# Editing an antibody Fv against a PTS EIIA domain

The target is a PTS EIIA type-4 domain-containing protein from a Gemmatimonadaceae bacterium.

Target sequence: MSSSEAEEGIAGIVCGHGTFAEGLISAVDQITGKGSILLGISNREFAGDQLEARLREELKRTGATALFTDLPAGSATIAARRILRDTQGIVLVTGTNLGLLLDFVFHSHEGVADAARQAAERGRACITVSEAL

Starting Fv, numbered sequentially along each chain: VH: QVQLVQSGAEVKKPGASVKVSCKASGYNFATSITNWVRQATGQGLEWMGGMLPVIGLTGYAQKFQGRVTMTTNTAISTAYMELSSLRSEDTAVYYCVREVYFRVKRGSSSALDPWGQGTLVTVSS VL: QSVLTQPPSASGTPGQRVTISCSGSSSNIGRYAVSWYQQLPGTAPKLLIYSNSNRPSGVPDRFSGSKSGTSASLAIGGLQSEDEADYYCAAGDGSKPLKTVFGGGTRLTVL

Backbone model:
Amino acid sequence: MSSSEAEEGIAGIVCGHGTFAEGLISAVDQITGKGSILLGISNREFAGDQLEARLREELKRTGATALFTDLPAGSATIAARRILRDTQGIVLVTGTNLGLLLDFVFHSHEGVADAARQAAERGRACITVSEAL
Amino acid sequence: QVQLVQSGAEVKKPGASVKVSCKASGYNFATSITNWVRQATGQGLEWMGGMLPVIGLTGYAQKFQGRVTMTTNTAISTAYMELSSLRSEDTAVYYCVREVYFRVKRGSSSALDPWGQGTLVTVSS
Amino acid sequence: QSVLTQPPSASGTPGQRVTISCSGSSSNIGRYAVSWYQQLPGTAPKLLIYSNSNRPSGVPDRFSGSKSGTSASLAIGGLQSEDEADYYCAAGDGSKPLKTVFGGGTRLTVL
Repeated sequence: MSSSEAEEGIAGIVCGHGTFAEGLISAVDQITGKGSILLGISNREFAGDQLEARLREELKRTGATALFTDLPAGSATIAARRILRDTQGIVLVTGTNLGLLLDFVFHSHEGVADAARQAAERGRACITVSEAL
Repeated sequence: QVQLVQSGAEVKKPGASVKVSCKASGYNFATSITNWVRQATGQGLEWMGGMLPVIGLTGYAQKFQGRVTMTTNTAISTAYMELSSLRSEDTAVYYCVREVYFRVKRGSSSALDPWGQGTLVTVSS
Repeated sequence: QSVLTQPPSASGTPGQRVTISCSGSSSNIGRYAVSWYQQLPGTAPKLLIYSNSNRPSGVPDRFSGSKSGTSASLAIGGLQSEDEADYYCAAGDGSKPLKTVFGGGTRLTVL
């Protein structure tokens, strides 16, 4: 069962290299208390189609509707795109960052496609460069 | 020490706007949600909205959507609430308050602490 | 109209135990932890209970909170004259981003 006193289910699955998913979810939780609506999966221990199978299993188990991957290509994104070909109501966001997930966890109850687009816009806006004057 | 200090009382005419400020100290303002809650005389607490400064995220109560704007200046740890098209029923004390998260075994829970001292806004003709 | 339902008033005599109820729905109390606030006359609310039943530092142990299903309760044991105040429950609500909902408040009179 899910989060602290709040019984929100898993709304999204974060998947990427190393501790990418774990690290982002821990930061989301520290800032907002909503890390529990995200499930993290590392691609570290999966080969071939094993990652796709695991993602399909967790989507079915949790009812999550959003997939967040670290890069626009790579094993997690390939697996996610294969899932999109035959699974209705799922959206994929690639290039995931902390600002993106912070926005998503507050909009997860709005239509998943709109929530993902808004989260991606916010995530892009959080990437800035400042230089000495 | 953690505290929120608000701007002083305001008297406004119907149709005007008001902007209340709330200066935070003693905590990381940019990564904390600030809520605005109002209370008309003799009435209960009414949530107006909240904001997470670090990403510019806002959420407004439906009742105030279109009339309220919540902004921040993180360089000076200050939150602002602007309410437009004022009516006599907007006469109230307006509070800013930090949302605090407490770690629990299955994630976290939140509460509102500390509260600002409140800003009385009076709308009269 | 408040989203969470509280009795508008409560009373007791010094030394008695008083309870204040708070009723919500699956979108708020059923999902999110309950907090309670004490508001003394002419002052801002003060956090009294968080995470359903926890007391912040400085709050006497005669204040206790509980939650069951979509309802919560504040109990004040050993009632004292300084407990005369307005009491509010609150919880998050999943219907909008960042949303907090409050009870209508209970005015406690110490007789």

None of these binders has been made or tested; all structures and binding effects are computed predictions.

## Heavy Leu57→Gly + heavy Tyr101→Glu + light Leu98→Val

Problem: Both leucines rest against target Phe106. Heavy Tyr101 covers target Thr32 and Gly33 and hydrogen-bonds to the Thr32 backbone. Would you expect these edits to loosen the binder's hold?

Solution: Yes, the predicted hold loosens, and the candidate cannot be placed reliably. Shrinking the leucines may uncover Phe106, while glutamate brings negative charge near target Asp29. Their effects cannot be separated.

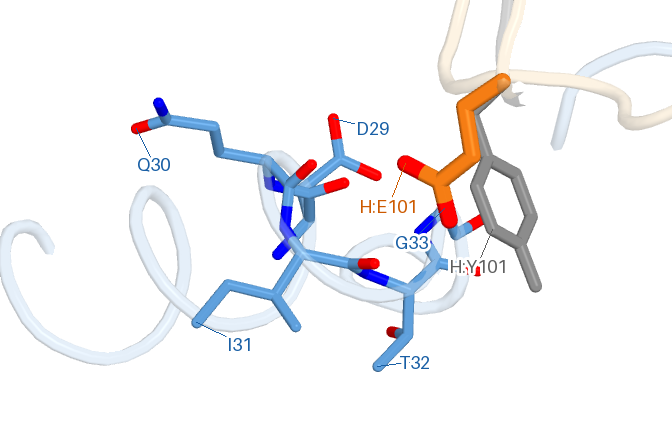
Heavy Tyr101→Glu overlaid on the parent pose near target Asp29 to Gly33, with the old side chain gray, the new one orange and target residues blue. Throughout, dashed lines are the polar contacts of just the one model drawn; the discussion ignores those that don't recur across predictions.

## Heavy Ile55→Asn + light Gly30→Glu + light Tyr32→Phe

Problem: Heavy Ile55, in CDR-H2, nestles against target Leu102, Asp103, Arg122 and Cys126, with a backbone hydrogen bond to Arg122. Light Tyr32 touches and hydrogen-bonds to target Glu8; light Gly30 has no lasting contact. Could you say whether this change is favourable?

Solution: It is predicted to be strongly unfavourable, and no dependable pose emerges. Asparagine gives up hydrophobic surface and phenylalanine lacks tyrosine's hydroxyl, so either could contribute, as could the added charge.

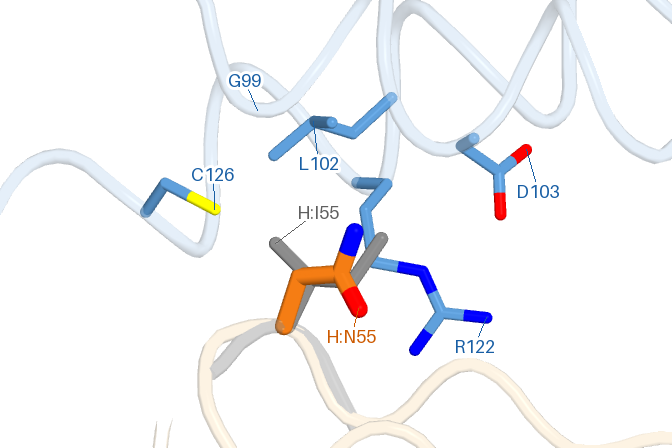
Heavy Ile55→Asn overlaid on the parent pose near target Leu102, Asp103, Arg122 and Cys126.

## Heavy Ile55→Phe

Problem: The same isoleucine, lying against target Leu102 and its neighbours, becomes aromatic. Is this candidate worse at binding than the parent sequence?

Solution: Yes, it is predicted to be worse, with an uncertain placement. Phenylalanine is also hydrophobic, which suggests that this site needs a compact shape too.

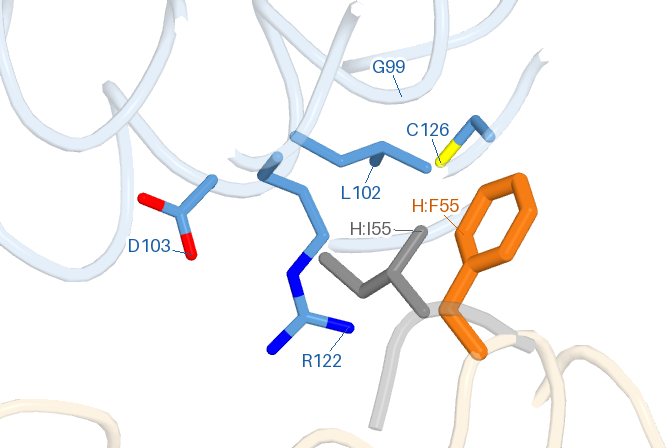
Heavy Ile55→Phe near target Leu102, Asp103, Arg122 and Cys126.

## Light Pro97→Ile

Problem: Light Pro97, in CDR-L3, leans on target Phe106 and His107. For binding, is isoleucine an upgrade or a downgrade?

Solution: A predicted downgrade, leaving no trustworthy pose. Proline restricts the backbone, so it may hold this loop in a shape that fits the target.

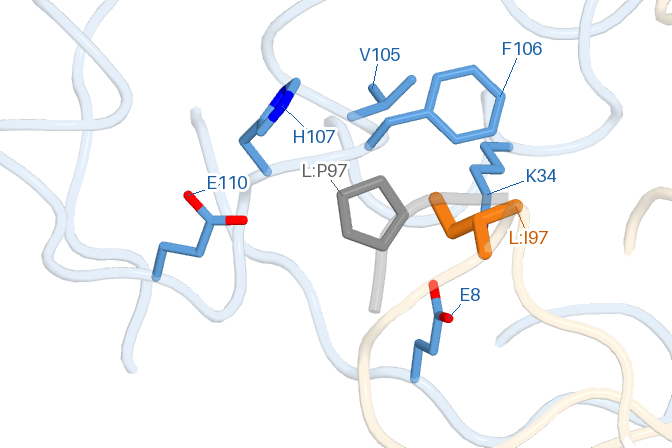
Light Pro97→Ile overlaid on the parent pose near target Phe106 and His107.

## Heavy Tyr101→Ser

Problem: This CDR-H3 tyrosine covers target Thr32 and Gly33 and bonds to the Thr32 backbone. Would you expect serine to loosen the hold?

Solution: No, the predicted hold is about the same, and the parent sequence stays. Serine keeps the Thr32 bond and packing but leaves Gly33. The pose shifts: heavy Arg103 gains packing on target Asp29, while heavy Ser108 loses its bond to Gly33 and light Tyr32 its packing on target Glu8. The large ring appears dispensable.

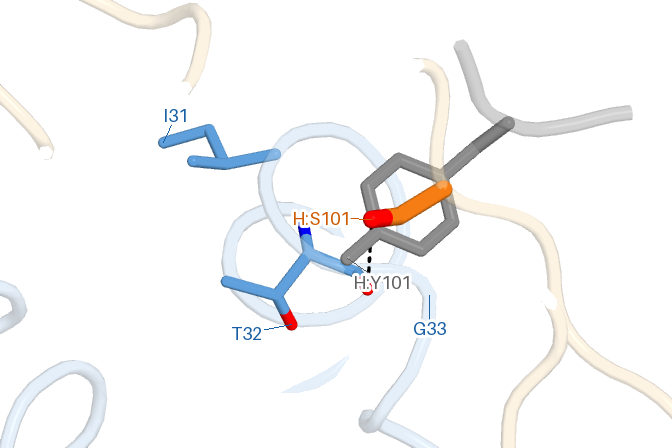
Heavy Tyr101→Ser beside target Ile31, Thr32 and Gly33.

## Heavy Tyr101→Asp + heavy Arg103→Ser + light Ala33→Glu

Problem: Heavy Tyr101 bonds to the backbone of target Thr32, heavy Arg103 forms a salt bridge with target Asp29, and light Ala33 has no regular partner. Is this a favourable change?

Solution: No, it is predicted to be unfavourable, and the binding position is unresolved. Removing the bridging arginine while adding acids probably suits this acidic surface poorly, though no edit is isolated.

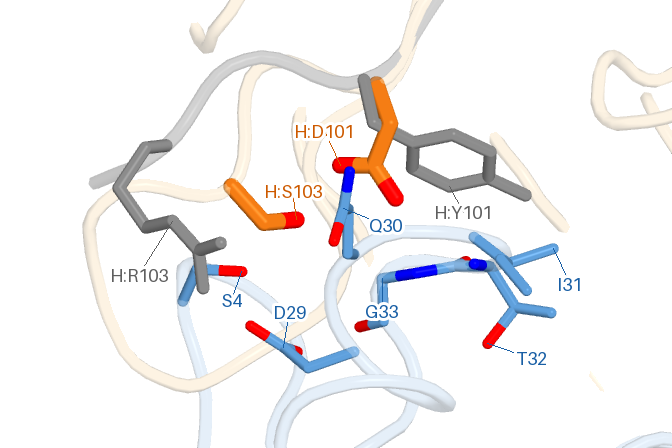
Heavy Tyr101→Asp + heavy Arg103→Ser overlaid on the parent pose near target Asp29 to Gly33.

## Heavy Gly107→Arg

Problem: Heavy Gly107, in CDR-H3, only grazes target Ser4. Is the arginine candidate worse at binding than the parent sequence?

Solution: No, it is predicted to be better and becomes the parent sequence. Arginine lies against target Glu5 and forms a salt bridge with Glu7. Its reach and positive charge likely suit this acidic stretch, even though the pose shifts and light Tyr32 stops packing on target Glu8.

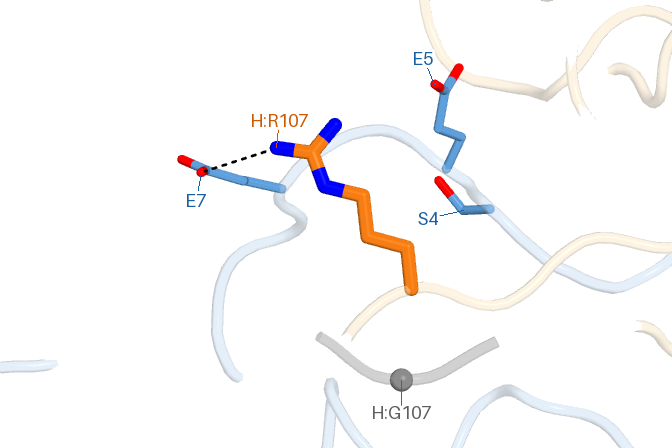
Heavy Gly107→Arg beside target Ser4, Glu5 and Glu7.

## Heavy Asn28→Thr + light Arg31→Ile + light Gly94→Lys

Problem: Heavy Asn28 has no stable contact. Light Arg31 makes backbone hydrogen bonds with target Ser4, Glu5 and Ala6, and light Gly94 brushes target His109. Is this an upgrade or a downgrade?

Solution: A predicted upgrade, and all three edits carry forward. Light Lys94 packs against His109, light Ile31 keeps only the Ser4 bond, and heavy Thr28 remains unengaged. Light Tyr32 gains a hydrogen bond to target Glu8. Lysine's added surface may help, but the credit belongs to the set.

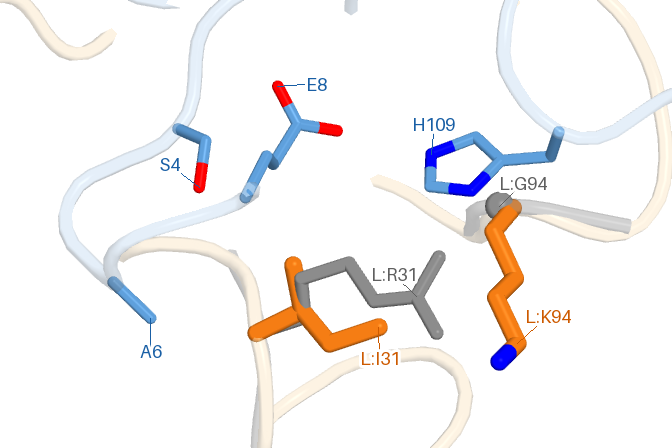
Light Arg31→Ile + light Gly94→Lys near target Ser4, Ala6, Glu8 and His109.

## Light Gly92→Ala

Problem: Light Gly92, in CDR-L3, scarcely meets target Met1. Would you expect an added methyl group to loosen the hold?

Solution: No, the predicted hold tightens, giving a new parent sequence. Alanine has no persistent target contact, but the pose shifts. Heavy Ser108 gains a hydrogen bond to target Asp29 and light Ile31 settles against Ala6, while heavy Arg107 loses its packing on Glu5. The benefit is probably indirect, perhaps through a stiffer loop.

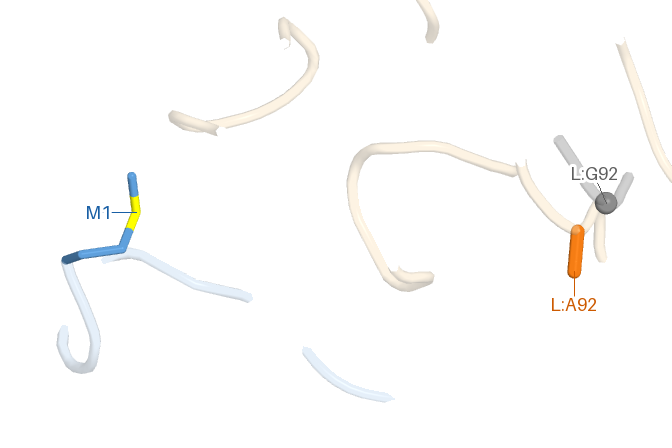
Light Gly92→Ala near target Met1.

## Heavy Glu99→Leu

Problem: Heavy Glu99, at the base of CDR-H3, makes no sustained contact with the target. Could you say whether leucine is favourable here?

Solution: It is predicted to be unfavourable. Leucine makes no contact either, yet heavy Ser108 loses its bond to target Asp29, and light Pro97 trades target His107 for Phe106. Glutamate may support the loop from within the antibody.

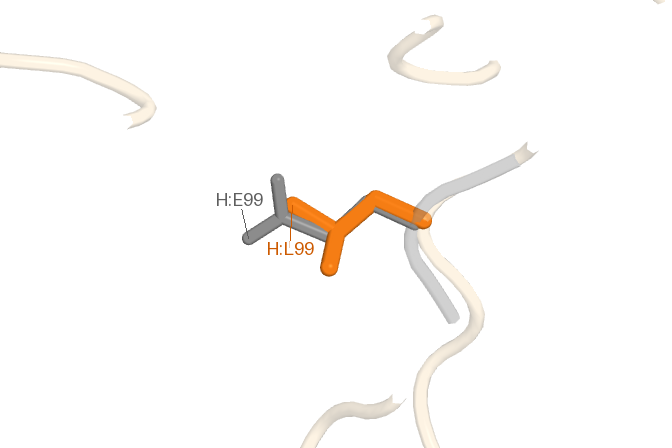
Heavy Glu99→Leu, with no target residue close enough to draw.

## Heavy Ile55→Trp + heavy Leu57→Trp + light Leu98→Met

Problem: Heavy Ile55 sits against target Leu102, Asp103 and Arg122, with a backbone bond to Arg122. Both leucines touch target Phe106. Is this candidate worse at binding than the parent sequence?

Solution: Yes, it is predicted to be far worse, with no convincing pose. The tryptophans may crowd the target's helices, consistent with Ile55→Phe, although methionine could contribute.

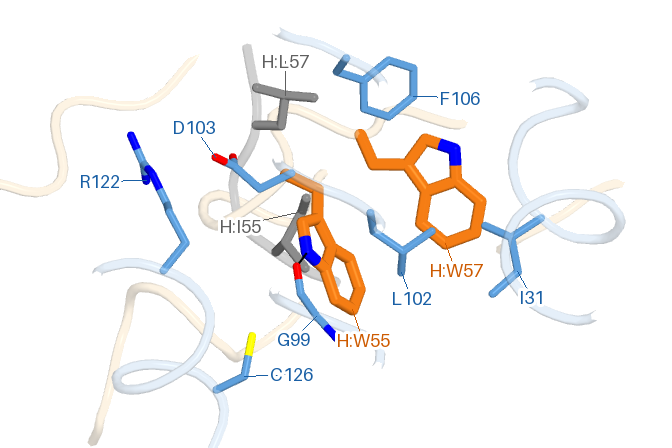
Heavy Ile55→Trp + heavy Leu57→Trp near target Leu102, Asp103, Phe106 and Arg122.

## Heavy Arg106→Gly

Problem: Heavy Arg106 neighbours the salt-bridging heavy Arg107 but has no consistent target partner. Is glycine an upgrade or a downgrade?

Solution: Neither; it is a predicted sideways move and is not kept. Glycine also makes no contact. Positive charge seems to matter mainly where it reaches a partner.

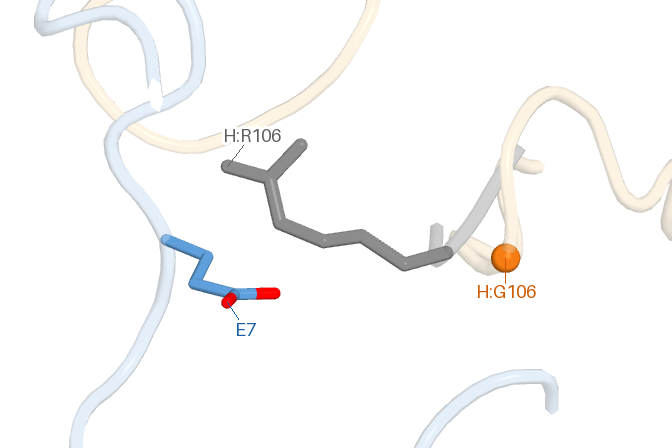
Heavy Arg106→Gly near target Glu7.

## Heavy Ile55→Glu + light Lys94→Leu + light Leu98→Phe

Problem: Heavy Ile55 contacts target Leu102, Asp103 and Arg122, light Lys94 rests on target His109, and light Leu98 on target Phe106. Would you expect these edits to loosen the hold?

Solution: Yes, the predicted hold loosens greatly, and the candidate finds no reliable position. Glutamate could in principle pair with Arg122, but it also brings charge beside Leu102 and Asp103. The light-chain edits may share the blame.

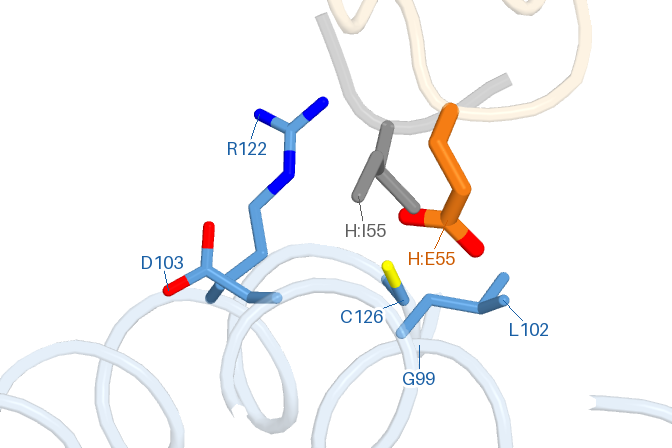
Heavy Ile55→Glu near target Leu102, Asp103, Arg122 and Cys126.

## Heavy Gly56→Ala + heavy Tyr101→His + heavy Ser108→Thr

Problem: Heavy Gly56 lightly brushes target Arg122. Heavy Tyr101 covers target Ile31 to Gly33 and bonds to the Thr32 backbone. Heavy Ser108 hydrogen-bonds to target Asp29 and touches Gly33. Is this change favourable?

Solution: Yes, it is predicted to be favourable and becomes the parent sequence. Heavy Ala56 makes a backbone hydrogen bond to Arg122. Heavy His101 bonds to the backbones of Ile31 and Thr32 while still covering Thr32 and Gly33. Heavy Thr108 keeps serine's contacts and adds packing on Asp29. Each plausibly refines the fit, but none is tested alone.

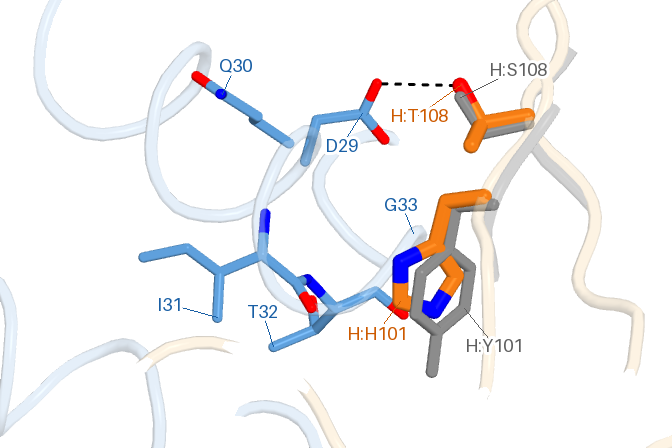
Heavy Tyr101→His + heavy Ser108→Thr beside target Asp29 to Gly33.

## Heavy Thr108→Asn

Problem: Heavy Thr108 hydrogen-bonds to target Asp29 and fits against Asp29 and Gly33. Is the asparagine candidate worse at binding than the parent sequence?

Solution: Yes, it is predicted to be worse. Asparagine keeps the hydrogen bond and the Gly33 contact but loses the packing on Asp29. Threonine's branched shape probably fills this space better.

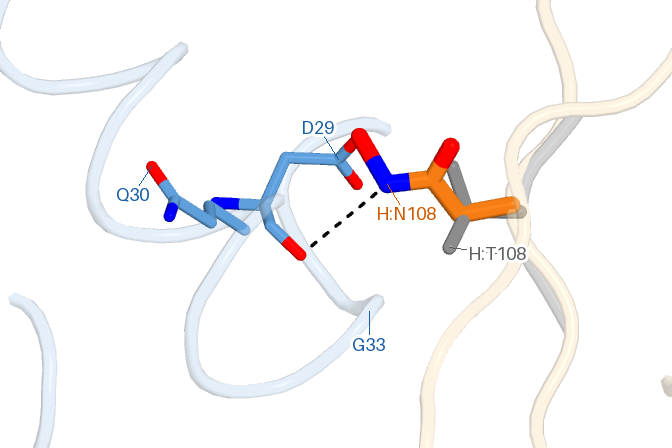
Heavy Thr108→Asn beside target Asp29, Gln30 and Gly33.

## Light Ala92→Glu

Problem: Light Ala92 has no enduring contact with the target. Is glutamate an upgrade or a downgrade?

Solution: Neither; predicted binding is about the same, so alanine stays. Glutamate forms a salt bridge with target Lys34, but light Tyr32 loses its hydrogen bond to that lysine, and heavy Arg107 loses its bridge to target Glu5. Gains and losses apparently cancel.

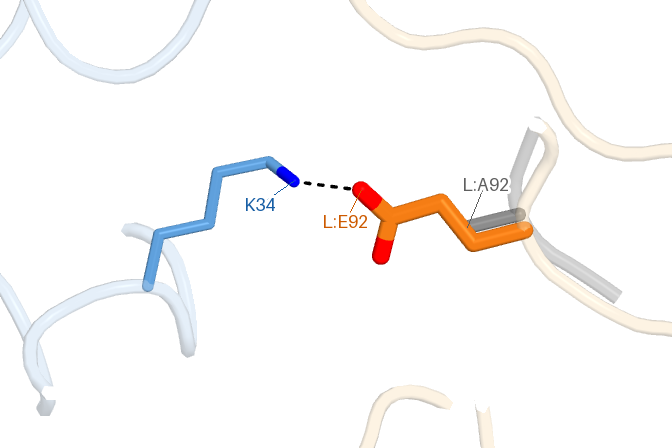
Light Ala92→Glu beside target Lys34.

## The final design

The best design carries heavy Asn28→Thr + Gly56→Ala + Tyr101→His + Gly107→Arg + Ser108→Thr and light Arg31→Ile + Gly92→Ala + Gly94→Lys. It is predicted to bind far better than the starting Fv, with a confidently modelled interface.

Final sequence: VH: QVQLVQSGAEVKKPGASVKVSCKASGYTFATSITNWVRQATGQGLEWMGGMLPVIALTGYAQKFQGRVTMTTNTAISTAYMELSSLRSEDTAVYYCVREVHFRVKRRTSSALDPWGQGTLVTVSS VL: QSVLTQPPSASGTPGQRVTISCSGSSSNIGIYAVSWYQQLPGTAPKLLIYSNSNRPSGVPDRFSGSKSGTSASLAIGGLQSEDEADYYCAAADKSKPLKTVFGGGTRLTVL

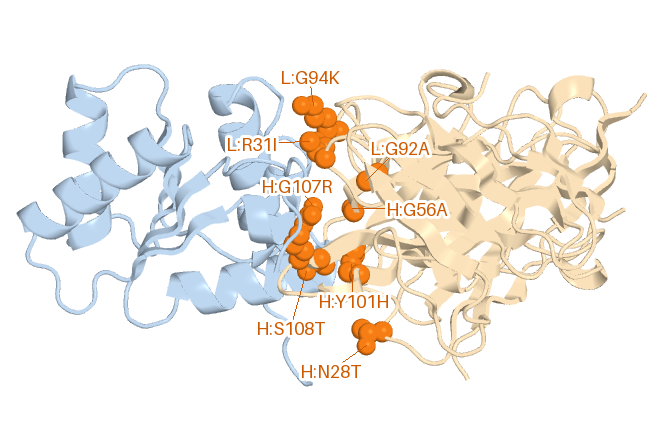
The final complex, with the target pale blue, the binder pale orange and side chains that differ from the start as orange spheres.

## What this target wants

The predictions favour compact hydrophobic side chains along the target's helices: heavy Ile55 against Leu102 and Asp103, and heavy Leu57 and light Leu98 around Phe106. Light Pro97 is preferred beside target His107. Every candidate replacing heavy Ile55 fares worse, whether with an aromatic, polar or acidic residue, though only phenylalanine is tried alone.

At the target's acidic patches, they favour positive charge that reaches a partner: heavy Arg107 at Glu5 and Glu7, and heavy Arg103 at Asp29. Near target Asp29 to Gly33, they favour uncharged hydrogen-bonding residues, such as heavy His101 and Thr108. Light Tyr32 bonds to target Glu8 and Lys34, and light Lys94 covers His109.

Away from direct contact, they favour light Ala92 over glycine and heavy Glu99 over leucine. They argue against bulky rings in CDR-H2 and, less certainly, acids at heavy position 101, and they give little reward for a new salt bridge that costs existing contacts.